# Editing a minibinder against a DUF669 domain-containing protein

The target is a DUF669 domain-containing protein, and the sequence used here may represent just one of its domains.

Target sequence: MTEFNFKVSKNAKNKSFGFTPLDEGTYECLIDSPSEEATKGGTEYFQIPLTVRNDLDGVEALKETNAKFHNRKTFDFKIWKRKGTGKYDSQNFSDVLTAVGVPEGTEINSQEQLINFLTGKPVKVFIKKTTDTYKGEEREVNQIAPWNLERTNYPDVQHVSKNKKEKSVDPYAGNKEIEIDNDELPF

The site includes a run of strand and loop from target Lys128 to Gly136, an aromatic patch formed by Trp80, Pro146 and Trp147, and the basic loop residues Arg82 and Lys83. The binder is an 87-residue helical protein that faces this surface mainly with its first two helices.

Starting binder sequence: MTKEEAKKVLLSAVKRANEALEEAGSEDYFEAYLDERIEELIDAIRSGGSFTEEQFREVLREVKDLVKKEELFKEILKDFGYEEVFD

This is the structural model for those sequences.
């Protein structure tokens, strides 16, 4: 007799983090506004949020990535400061700048300049899905690192942000500002 | 947290750290992936649960030979105060 036949589900907080990770694959993304952050343990990193573009749903090569996950925002791309030196490896930033089309030899002299070069830029991203163990529980997560970024195959951006009441998006001018975007975000 | 759960956490981190070296030679991501989980385990010790500092040292000794770059792992552990596991 099975009066009780169910699995205990995660609570609402776990369900708010319970968006499945993106499927592994190659995506066309926009870079949202990057920022310097720290873990609760004090390890500093440069967070580079990515939004899956919504202007490529008709592209056959992207039907399992962009068409399926358009507007998804990910925070899984971080560039880490080395704990032992207290410094970033500038090659990680050079790899990202190259991926968004900034010419070799360009000088970067401030964090603000770096953010300005990256914000709103289109980029091709291989988003890995891997297994992670957290508090003894195995889970799938996305993993993104600088070597997963390449020049976009689709430089003409026609992506439409939900924040256009405050700022219009001009897809033909290439001038795209990244605002807080709660379209298709899990919270 | 049990010792076995902590070992699973650290083995997962070692796998990701080794992959960063294999895929791109990235010492930065090797360190970052290990730091993240080492900090988690140290927080578990400090939270007053059943997982102890001695058990953490045991886990570190059990996994140290699985890292692809032992000298870099030793440097990482030095920053946390656990380099003696290589003695």
């Amino acid at each position: 007799m099975t009066e009780f036949n169910f699995k205990v589900s995660k609570n609402a907080k776990n369900k708010s983090f319970g968006f499945t990770p993106l499927d592994e694959g190659t995506y066309e993304c926009l870079i949202d506004s990057p920022s310097e952050e720290a873990t609760k343990g004090g390890t500093e990193y440069f967070q580079i949020p990515l939004t899956v573009r919504n202007d490529l749903d008709g592209v056959e090569a992207l039907k399992e990535t962009n068409a399926k996950f358009h507007n998804r925002k990910t925070f899984d791309f971080k560039i880490w400061k080395r704990k032992g030196t207290g410094k970033y490896d500038s090659q990680n930033f050079s790899d990202v700048l190259t991926a968004v089309g900034v010419p070799e030899g360009t000088e970067i002299n401030s964090q603000e300049q770096l953010i300005n070069f990256l914000t709103g830029k289109p980029v091709k991203v291989f988003i890995k899905k891997t297994t992670d163990t957290y508090k003894g529980e195995e889970r799938e997560v996305n993993q993104i690192a600088p070597w997963n970024l390449e020049r976009t195959n689709y430089p003409d951006v026609q992506h439409v942000s939900k924040n256009k009441k405050e700022k219009s998006v001009d897809p033909y001018a290439g001038n795209k500002e990244i605002e807080i975007d709660n379209d298709e975000l899990p919270f | 947290m049990t010792k076995e759960e902590a070992k699973k956490v650290l083995l997962s981190a070692v796998k990701r750290a080794n992959e960063a070296l294999e895929e791109a030679g990235s010492e930065d991501y090797f360190e970052a992936y290990l730091d993240e989980r080492i900090e988690e385990l140290i927080d578990a010790i400090r939270s007053g649960g059943s997982f102890t500092e001695e058990q953490f040292r045991e886990v570190l000794r059990e996994v140290k030979d699985l890292v692809k770059k032992e000298e870099l792992f030793k440097e990482i552990l030095k920053d946390f105060g656990y380099e003696e596991v290589f003695d």

All structures and binding effects described here are computed, and none is measured. Each candidate is made from the incumbent, the best design so far, and compared with it. Edited positions always belong to the binder.

## 1. Positions 35, 37 and 39

The candidate has serine in place of Asp35, glutamate in place of Arg37 and leucine in place of Glu39. It is far inferior by the score and cannot be placed reliably on the target.

In the starting design, these helix 2 positions offer two salt bridges, Arg37 to target Asp132 and Glu39 to target Lys83, while Asp35 only grazes that lysine. Glu37 would set one acid against another, and Leu39 cannot pair with a charge. Either could contribute to the loss.

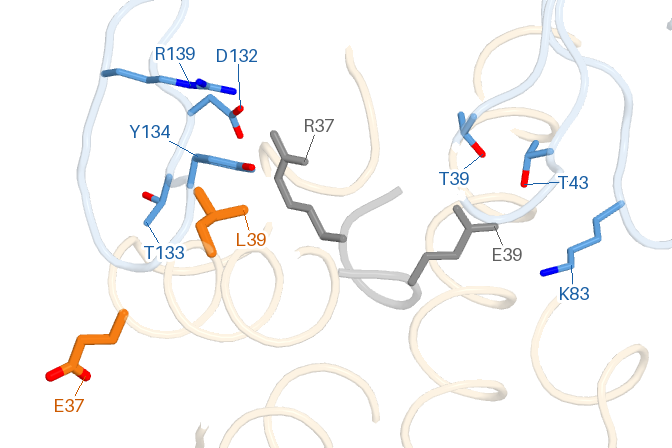
Leucine in place of Glu39 and glutamate in place of Arg37, laid onto the earlier pose near target Thr43, Lys83 and Asp132, with old side chains gray, new ones orange and target residues blue. Only one of the repeated predictions is pictured each time, with dashes for its possible hydrogen bonds; only those that persist from model to model count as bonds in the text.

## 2. Positions 26 and 33

With leucine in place of Ser26 and isoleucine in place of Tyr33, the design is inferior by the score.

Ser26, in the loop between the first two helices, rests against target Trp147, and Tyr33 in helix 2 lies against target Gln143. Both edits remove a hydroxyl and introduce a branched hydrocarbon, which may fit these spots poorly. No dependable pose emerges to show which matters.

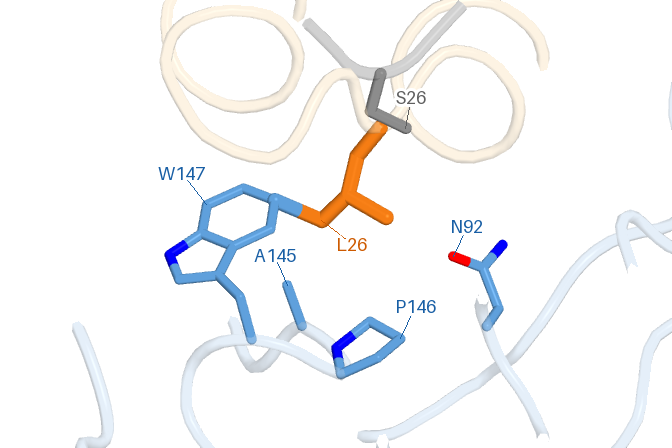
Leucine in place of Ser26, with target Asn92, Pro146 and Trp147.

## 3. Position 23

Glycine in place of Glu23 makes the candidate far inferior by the score.

From helix 1, Glu23 forms a salt bridge with target Lys128 and a hydrogen bond with target Trp147. Glycine can supply neither, and it also tends to destabilize helices. The model no longer settles on a trustworthy pose, which suggests that this glutamate helps locate the binder.

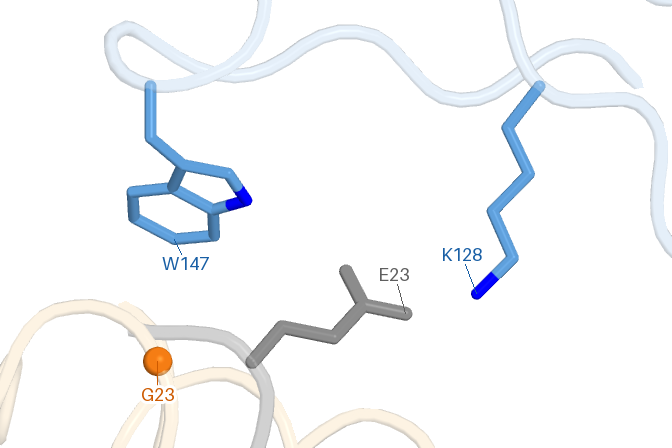
Glycine in place of Glu23, with target Lys128 and Trp147.

## 4. Positions 9 and 39

This candidate carries isoleucine in place of Val9 and glycine in place of Glu39. By the score, it is inferior.

Ile9 in helix 1 touches target Thr133 just as valine does, so the extra carbon finds no new partner. Gly39 gives up the hydrogen bond to target Thr43 and the salt bridge to target Lys83, and binder Met1 leaves target Lys135. The glycine is a plausible cause, although it is not tested alone.

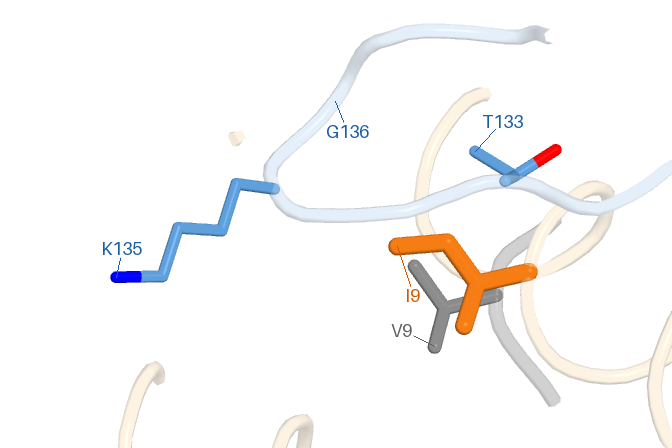
Isoleucine in place of Val9, with target Thr133, Lys135 and Gly136.

## 5. Positions 26, 39 and 40

The edits are phenylalanine in place of Ser26, lysine in place of Glu39 and proline in place of Glu40. The result is far inferior by the score, with no credible pose.

Each edit carries a possible cost. Phe26 puts a large ring where a small residue meets target Trp147, and Lys39 turns the partner of target Lys83 into a like charge. Pro40 may distort helix 2 where glutamate contacts target Tyr134 and the backbone of Lys135.

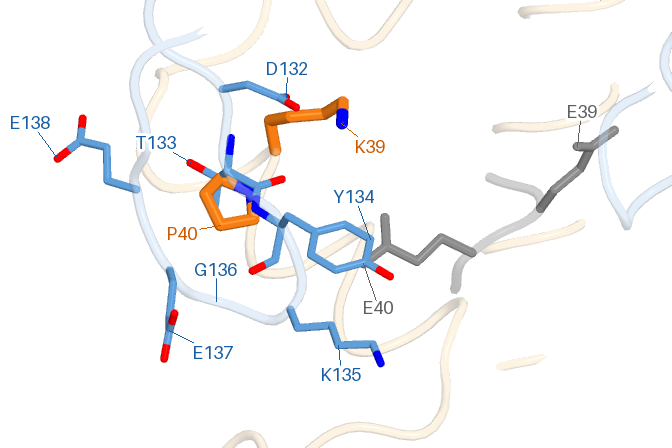
Lysine in place of Glu39 and proline in place of Glu40, laid onto the earlier pose beside target residues Asp132 to Glu138.

## 6. Positions 5 and 40

Glutamine in place of Glu5, together with lysine in place of Glu40, is superior by the score. Both edits pass into the new incumbent.

Lys40 trades the glutamate's contacts with target Tyr134 and Lys135 for a salt bridge to Asp132 and packing against Thr133, despite lying near the like charge of target Arg139. Gln5 in helix 1 only brushes target Glu138, whereas Glu5 rests on Gly136. Elsewhere, binder Glu36 gains contact with target Trp80, and binder Glu27 loses its salt bridge to target Arg82. Removing two negative charges near the target's acids may help, but the credit belongs to the pair.

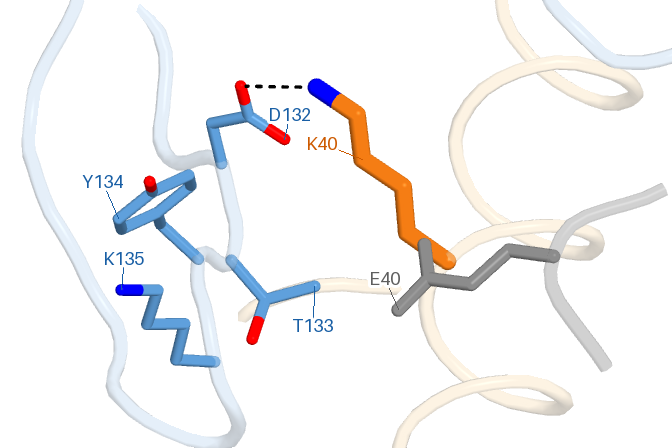
Lysine in place of Glu40, with target Asp132, Thr133, Tyr134 and Lys135.

## 7. Positions 24 and 28

The candidate combines glycine in place of Ala24 with serine in place of Asp28, and is inferior by the score.

Ala24, late in helix 1, presses its methyl group against target Trp147, which glycine hardly reaches. In helix 2, Ser28 retains the aspartate's contact with target Arg82 and hydrogen bond to target Asn92, but loses the salt bridge to that arginine. Either loss might be responsible.

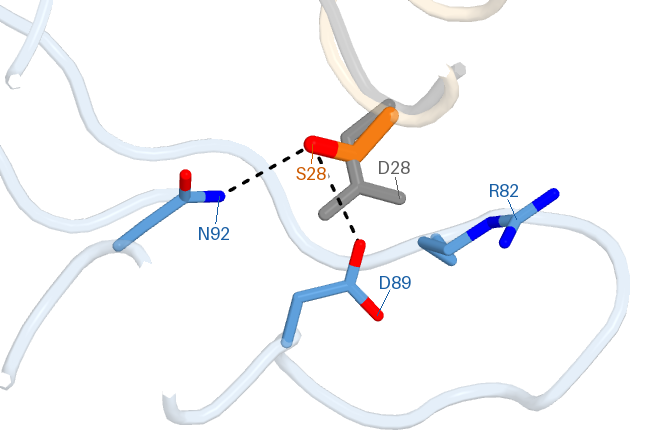
Serine in place of Asp28, with target Arg82, Asp89 and Asn92.

## 8. Position 24

Tested alone, glycine in place of Ala24 is inferior by the score.

The packing on target Trp147 again nearly vanishes, and neighbouring binder Glu23 loses its hydrogen bond to the same ring. In this incumbent, the methyl group appears to support the fit around the tryptophan. The glycine could account for the result of candidate 7.

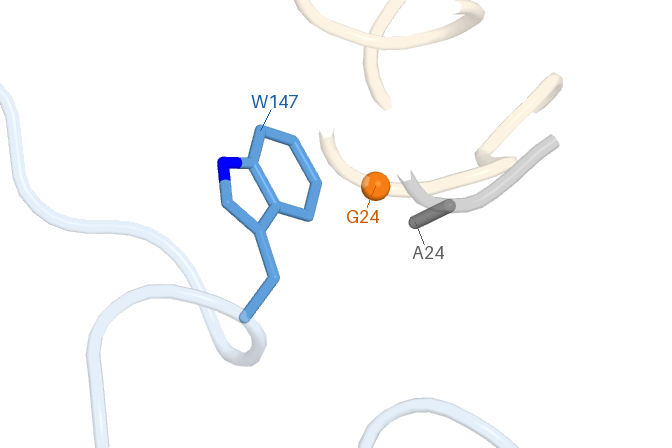
Glycine in place of Ala24, with target Trp147.

## 9. Position 28

Serine in place of Asp28, on its own, is about level by the score, and the incumbent stays.

Serine keeps the hydrogen bond to target Asn92 and touches target Arg82 and Asp89. It forfeits the salt bridge to Arg82 but also removes a negative charge from beside Asp89, and these effects may cancel. Binder Glu39 also picks up a salt bridge to target Lys83.

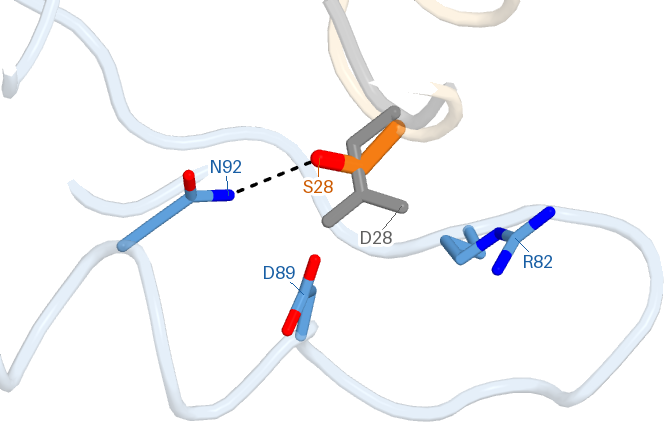
Serine in place of Asp28, with target Arg82, Asp89 and Asn92.

## 10. Positions 5 and 37

With methionine in place of Gln5 and histidine in place of Arg37, the candidate is inferior by the score.

Met5 reaches target Gly136, adding packing where glutamine has little. His37 still touches target Asp132 and hydrogen-bonds to it, but lacks the arginine's salt bridge and its bond to the backbone of target Thr131. Histidine is shorter and mostly uncharged, so it is the likelier, though unproven, source of the loss.

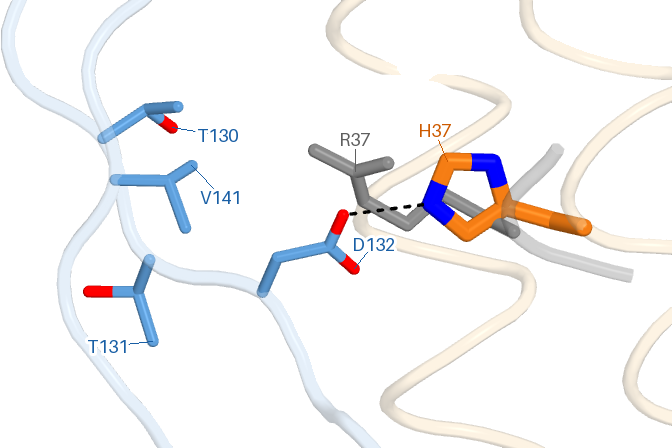
Histidine in place of Arg37, with target Thr130, Thr131, Asp132 and Val141.

## 11. Position 9

Aspartate in place of Val9 proves superior by the score and joins the incumbent.

Valine only packs against target Asp132 and Thr133. Aspartate lies along Thr133, Tyr134 and Lys135 and forms hydrogen bonds to the backbone of Lys135 and Gly136. Binder Met1 and Gln5 also engage target Lys135. A short carboxylate suits exposed backbone NH groups, which neither valine nor isoleucine can bond with through its side chain, and this probably explains the predicted gain.

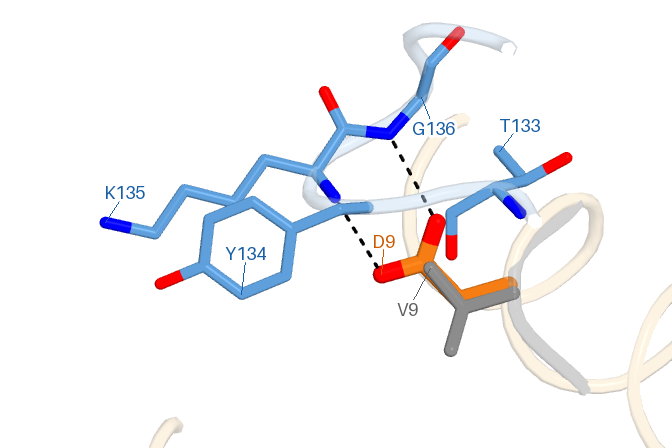
Aspartate in place of Val9, with the old binder laid onto the new pose beside target Thr133, Tyr134, Lys135 and Gly136.

## 12. Position 35

Arginine in place of Asp35 leaves the design inferior by the score.

In this incumbent, Asp35 forms a salt bridge with target Arg82. Arginine merely lies against target Lys83, bringing positive charge to an already basic loop. Binder Glu31 gains a bond to the backbone of that lysine, while binder Phe80 loses contact with it. The charge reversal is the simplest explanation.

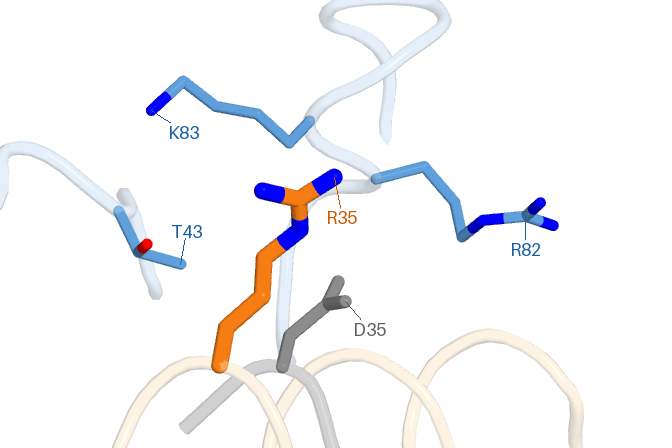
Arginine in place of Asp35, with target Thr43, Arg82 and Lys83.

## 13. Positions 24, 28 and 29

The candidate has glycine in place of Ala24, serine in place of Asp28 and methionine in place of Tyr29. It is superior by the score, and all three edits carry forward.

Tyr29 in helix 2 contacts target Trp80, Pro146 and Trp147 and bonds to the backbone of target Lys78. The flexible Met29 instead settles against target Ala145 and Trp147. Ser28 gives up target Arg82 and Asp89 for Trp80 while keeping its bond to Asn92, and Gly24 again has little contact. Elsewhere on the binder, Glu23 packs against target Trp147 rather than hydrogen-bonding to it, Glu27 packs against target Arg82, and Lys15 bonds to target Thr130.

The contrast with candidate 7 suggests that methionine allows a different fit over the aromatic patch. However, it is never tested alone, and the binder now also carries Asp9.

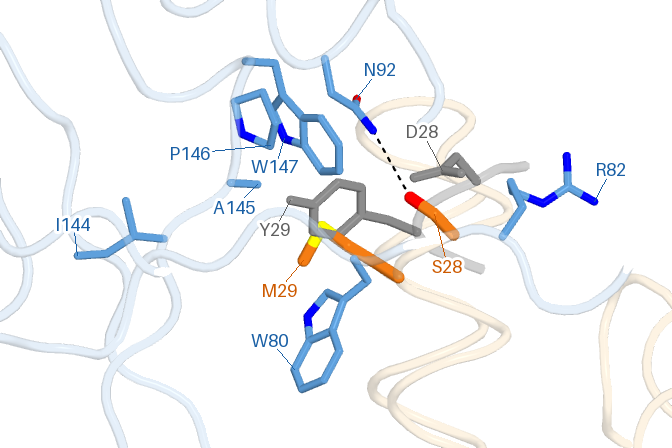
Methionine in place of Tyr29 and serine in place of Asp28, with target Trp80, Asn92, Ala145, Pro146 and Trp147.

## 14. Positions 16 and 28

Methionine in place of Arg16 and aspartate in place of Ser28 give a roughly equal design by the score. Neither is kept.

Met16 in helix 1 packs against target Asp132 and Gln143 without the arginine's salt bridge and hydrogen bond. Asp28 leaves target Trp80 and recovers both its salt bridge to Arg82 and its unfavorable closeness to Asp89. Both edits may be tolerated, or one may offset the other.

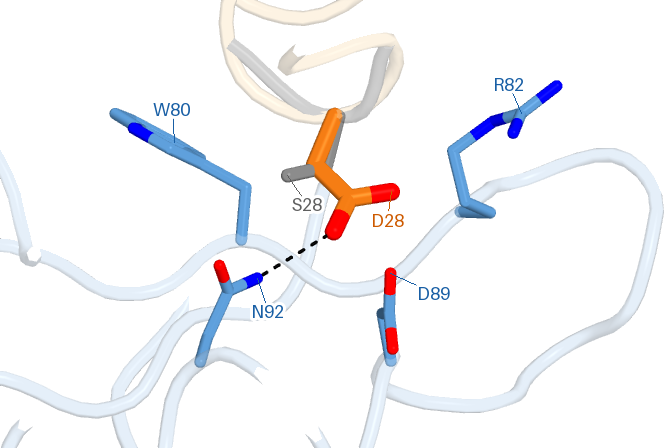
Aspartate in place of Ser28, with target Trp80, Arg82, Asp89 and Asn92.

## 15. Position 27

With aspartate in place of Glu27, the candidate is far inferior by the score.

Glu27, at the start of helix 2, packs against target Arg82 and forms a salt bridge with it. Aspartate has the same charge but is one carbon shorter, and makes no lasting contact. Binder Ser28, Met29 and Tyr33 also lose contacts, with target Trp80, Ala145 and Gln143 respectively. Candidate 6 manages without this salt bridge, so the large penalty may reflect a wider shift in how the helix now sits.

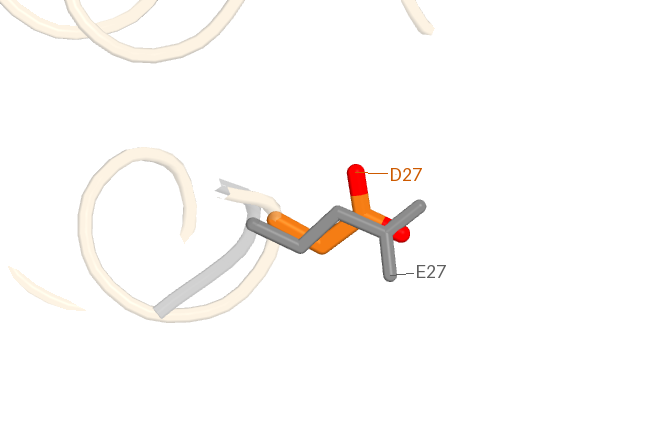
Aspartate in place of Glu27, with the old binder laid onto the new pose.

## 16. Positions 23, 26 and 79

Here the edits are alanine in place of Glu23, lysine in place of Ser26 and tyrosine in place of Asp79. By the score, the combination is far inferior.

Ala23 loses touch with both target Lys128 and Trp147. Lys26 stays on Trp147 and adds a salt bridge to target Asp95, while Tyr79 in helix 4 still touches target Lys83 but cannot pair with its charge. The new bridge evidently does not make up for the losses. Candidate 3 points toward position 23, though the other edits may contribute.

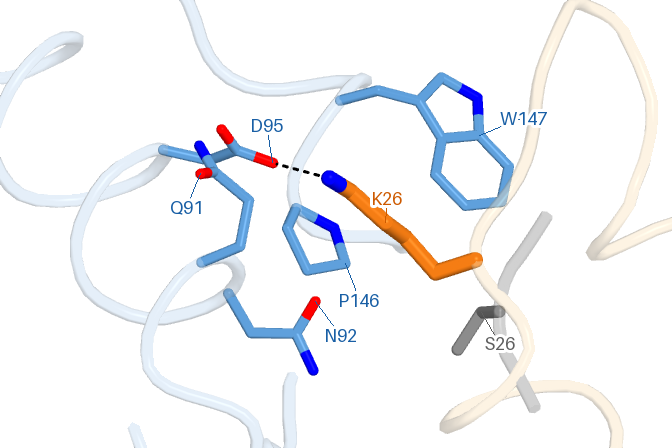
Lysine in place of Ser26, with target Asn92, Asp95, Pro146 and Trp147.

## The resulting design

The best design is candidate 13, which carries Gln5, Asp9, Gly24, Ser28, Met29 and Lys40. It is far superior to the start by the score, and its interface is predicted with confidence.

Final binder sequence: MTKEQAKKDLLSAVKRANEALEEGGSESMFEAYLDERIEKLIDAIRSGGSFTEEQFREVLREVKDLVKKEELFKEILKDFGYEEVFD

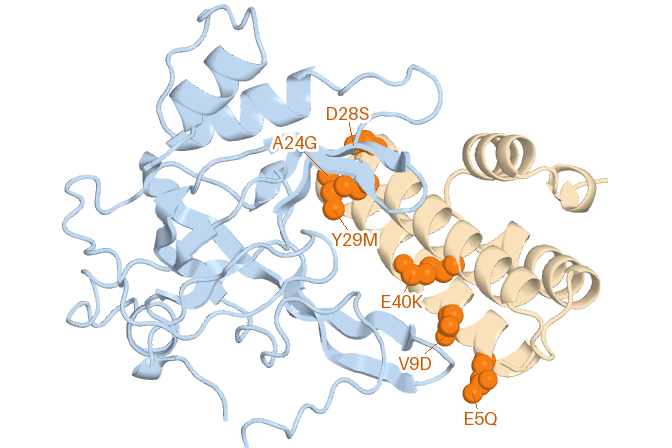
The whole final complex, with the target pale blue, the binder pale orange and side chains that differ from the start as orange spheres.

## What this target wants from a binder

Along target residues 128 to 136, the predictions favor well-placed polar side chains. Single edits support aspartate at binder position 9, bonding to the loop backbone, and glutamate at 23, spanning target Lys128 and Trp147. Binder Ser12, Arg16 and Arg37 surround target Asp132, although Arg16 appears replaceable. Gln5 and Lys40 help as a pair, but Lys40 has no steady contact in the final model.

At the basic loop of target Arg82 and Lys83, the predictions favor acids. Binder Glu27, Glu31, Asp35 and Asp79 supply them, and position 27 appears to need the full reach of glutamate. Over the aromatic patch, the favored arrangement has Met29 and Ser26 against target Trp147, with serine or aspartate at 28 bonding to target Asn92.

The predictions disfavor removing Glu23, shortening Glu27 and making position 35 basic. Less certainly, since the edits come in groups, they disfavor replacing Arg37 or Glu39 and enlarging Ser26. Glycine at 24 is a cost by itself and is favored only in the design that also carries Ser28 and Met29.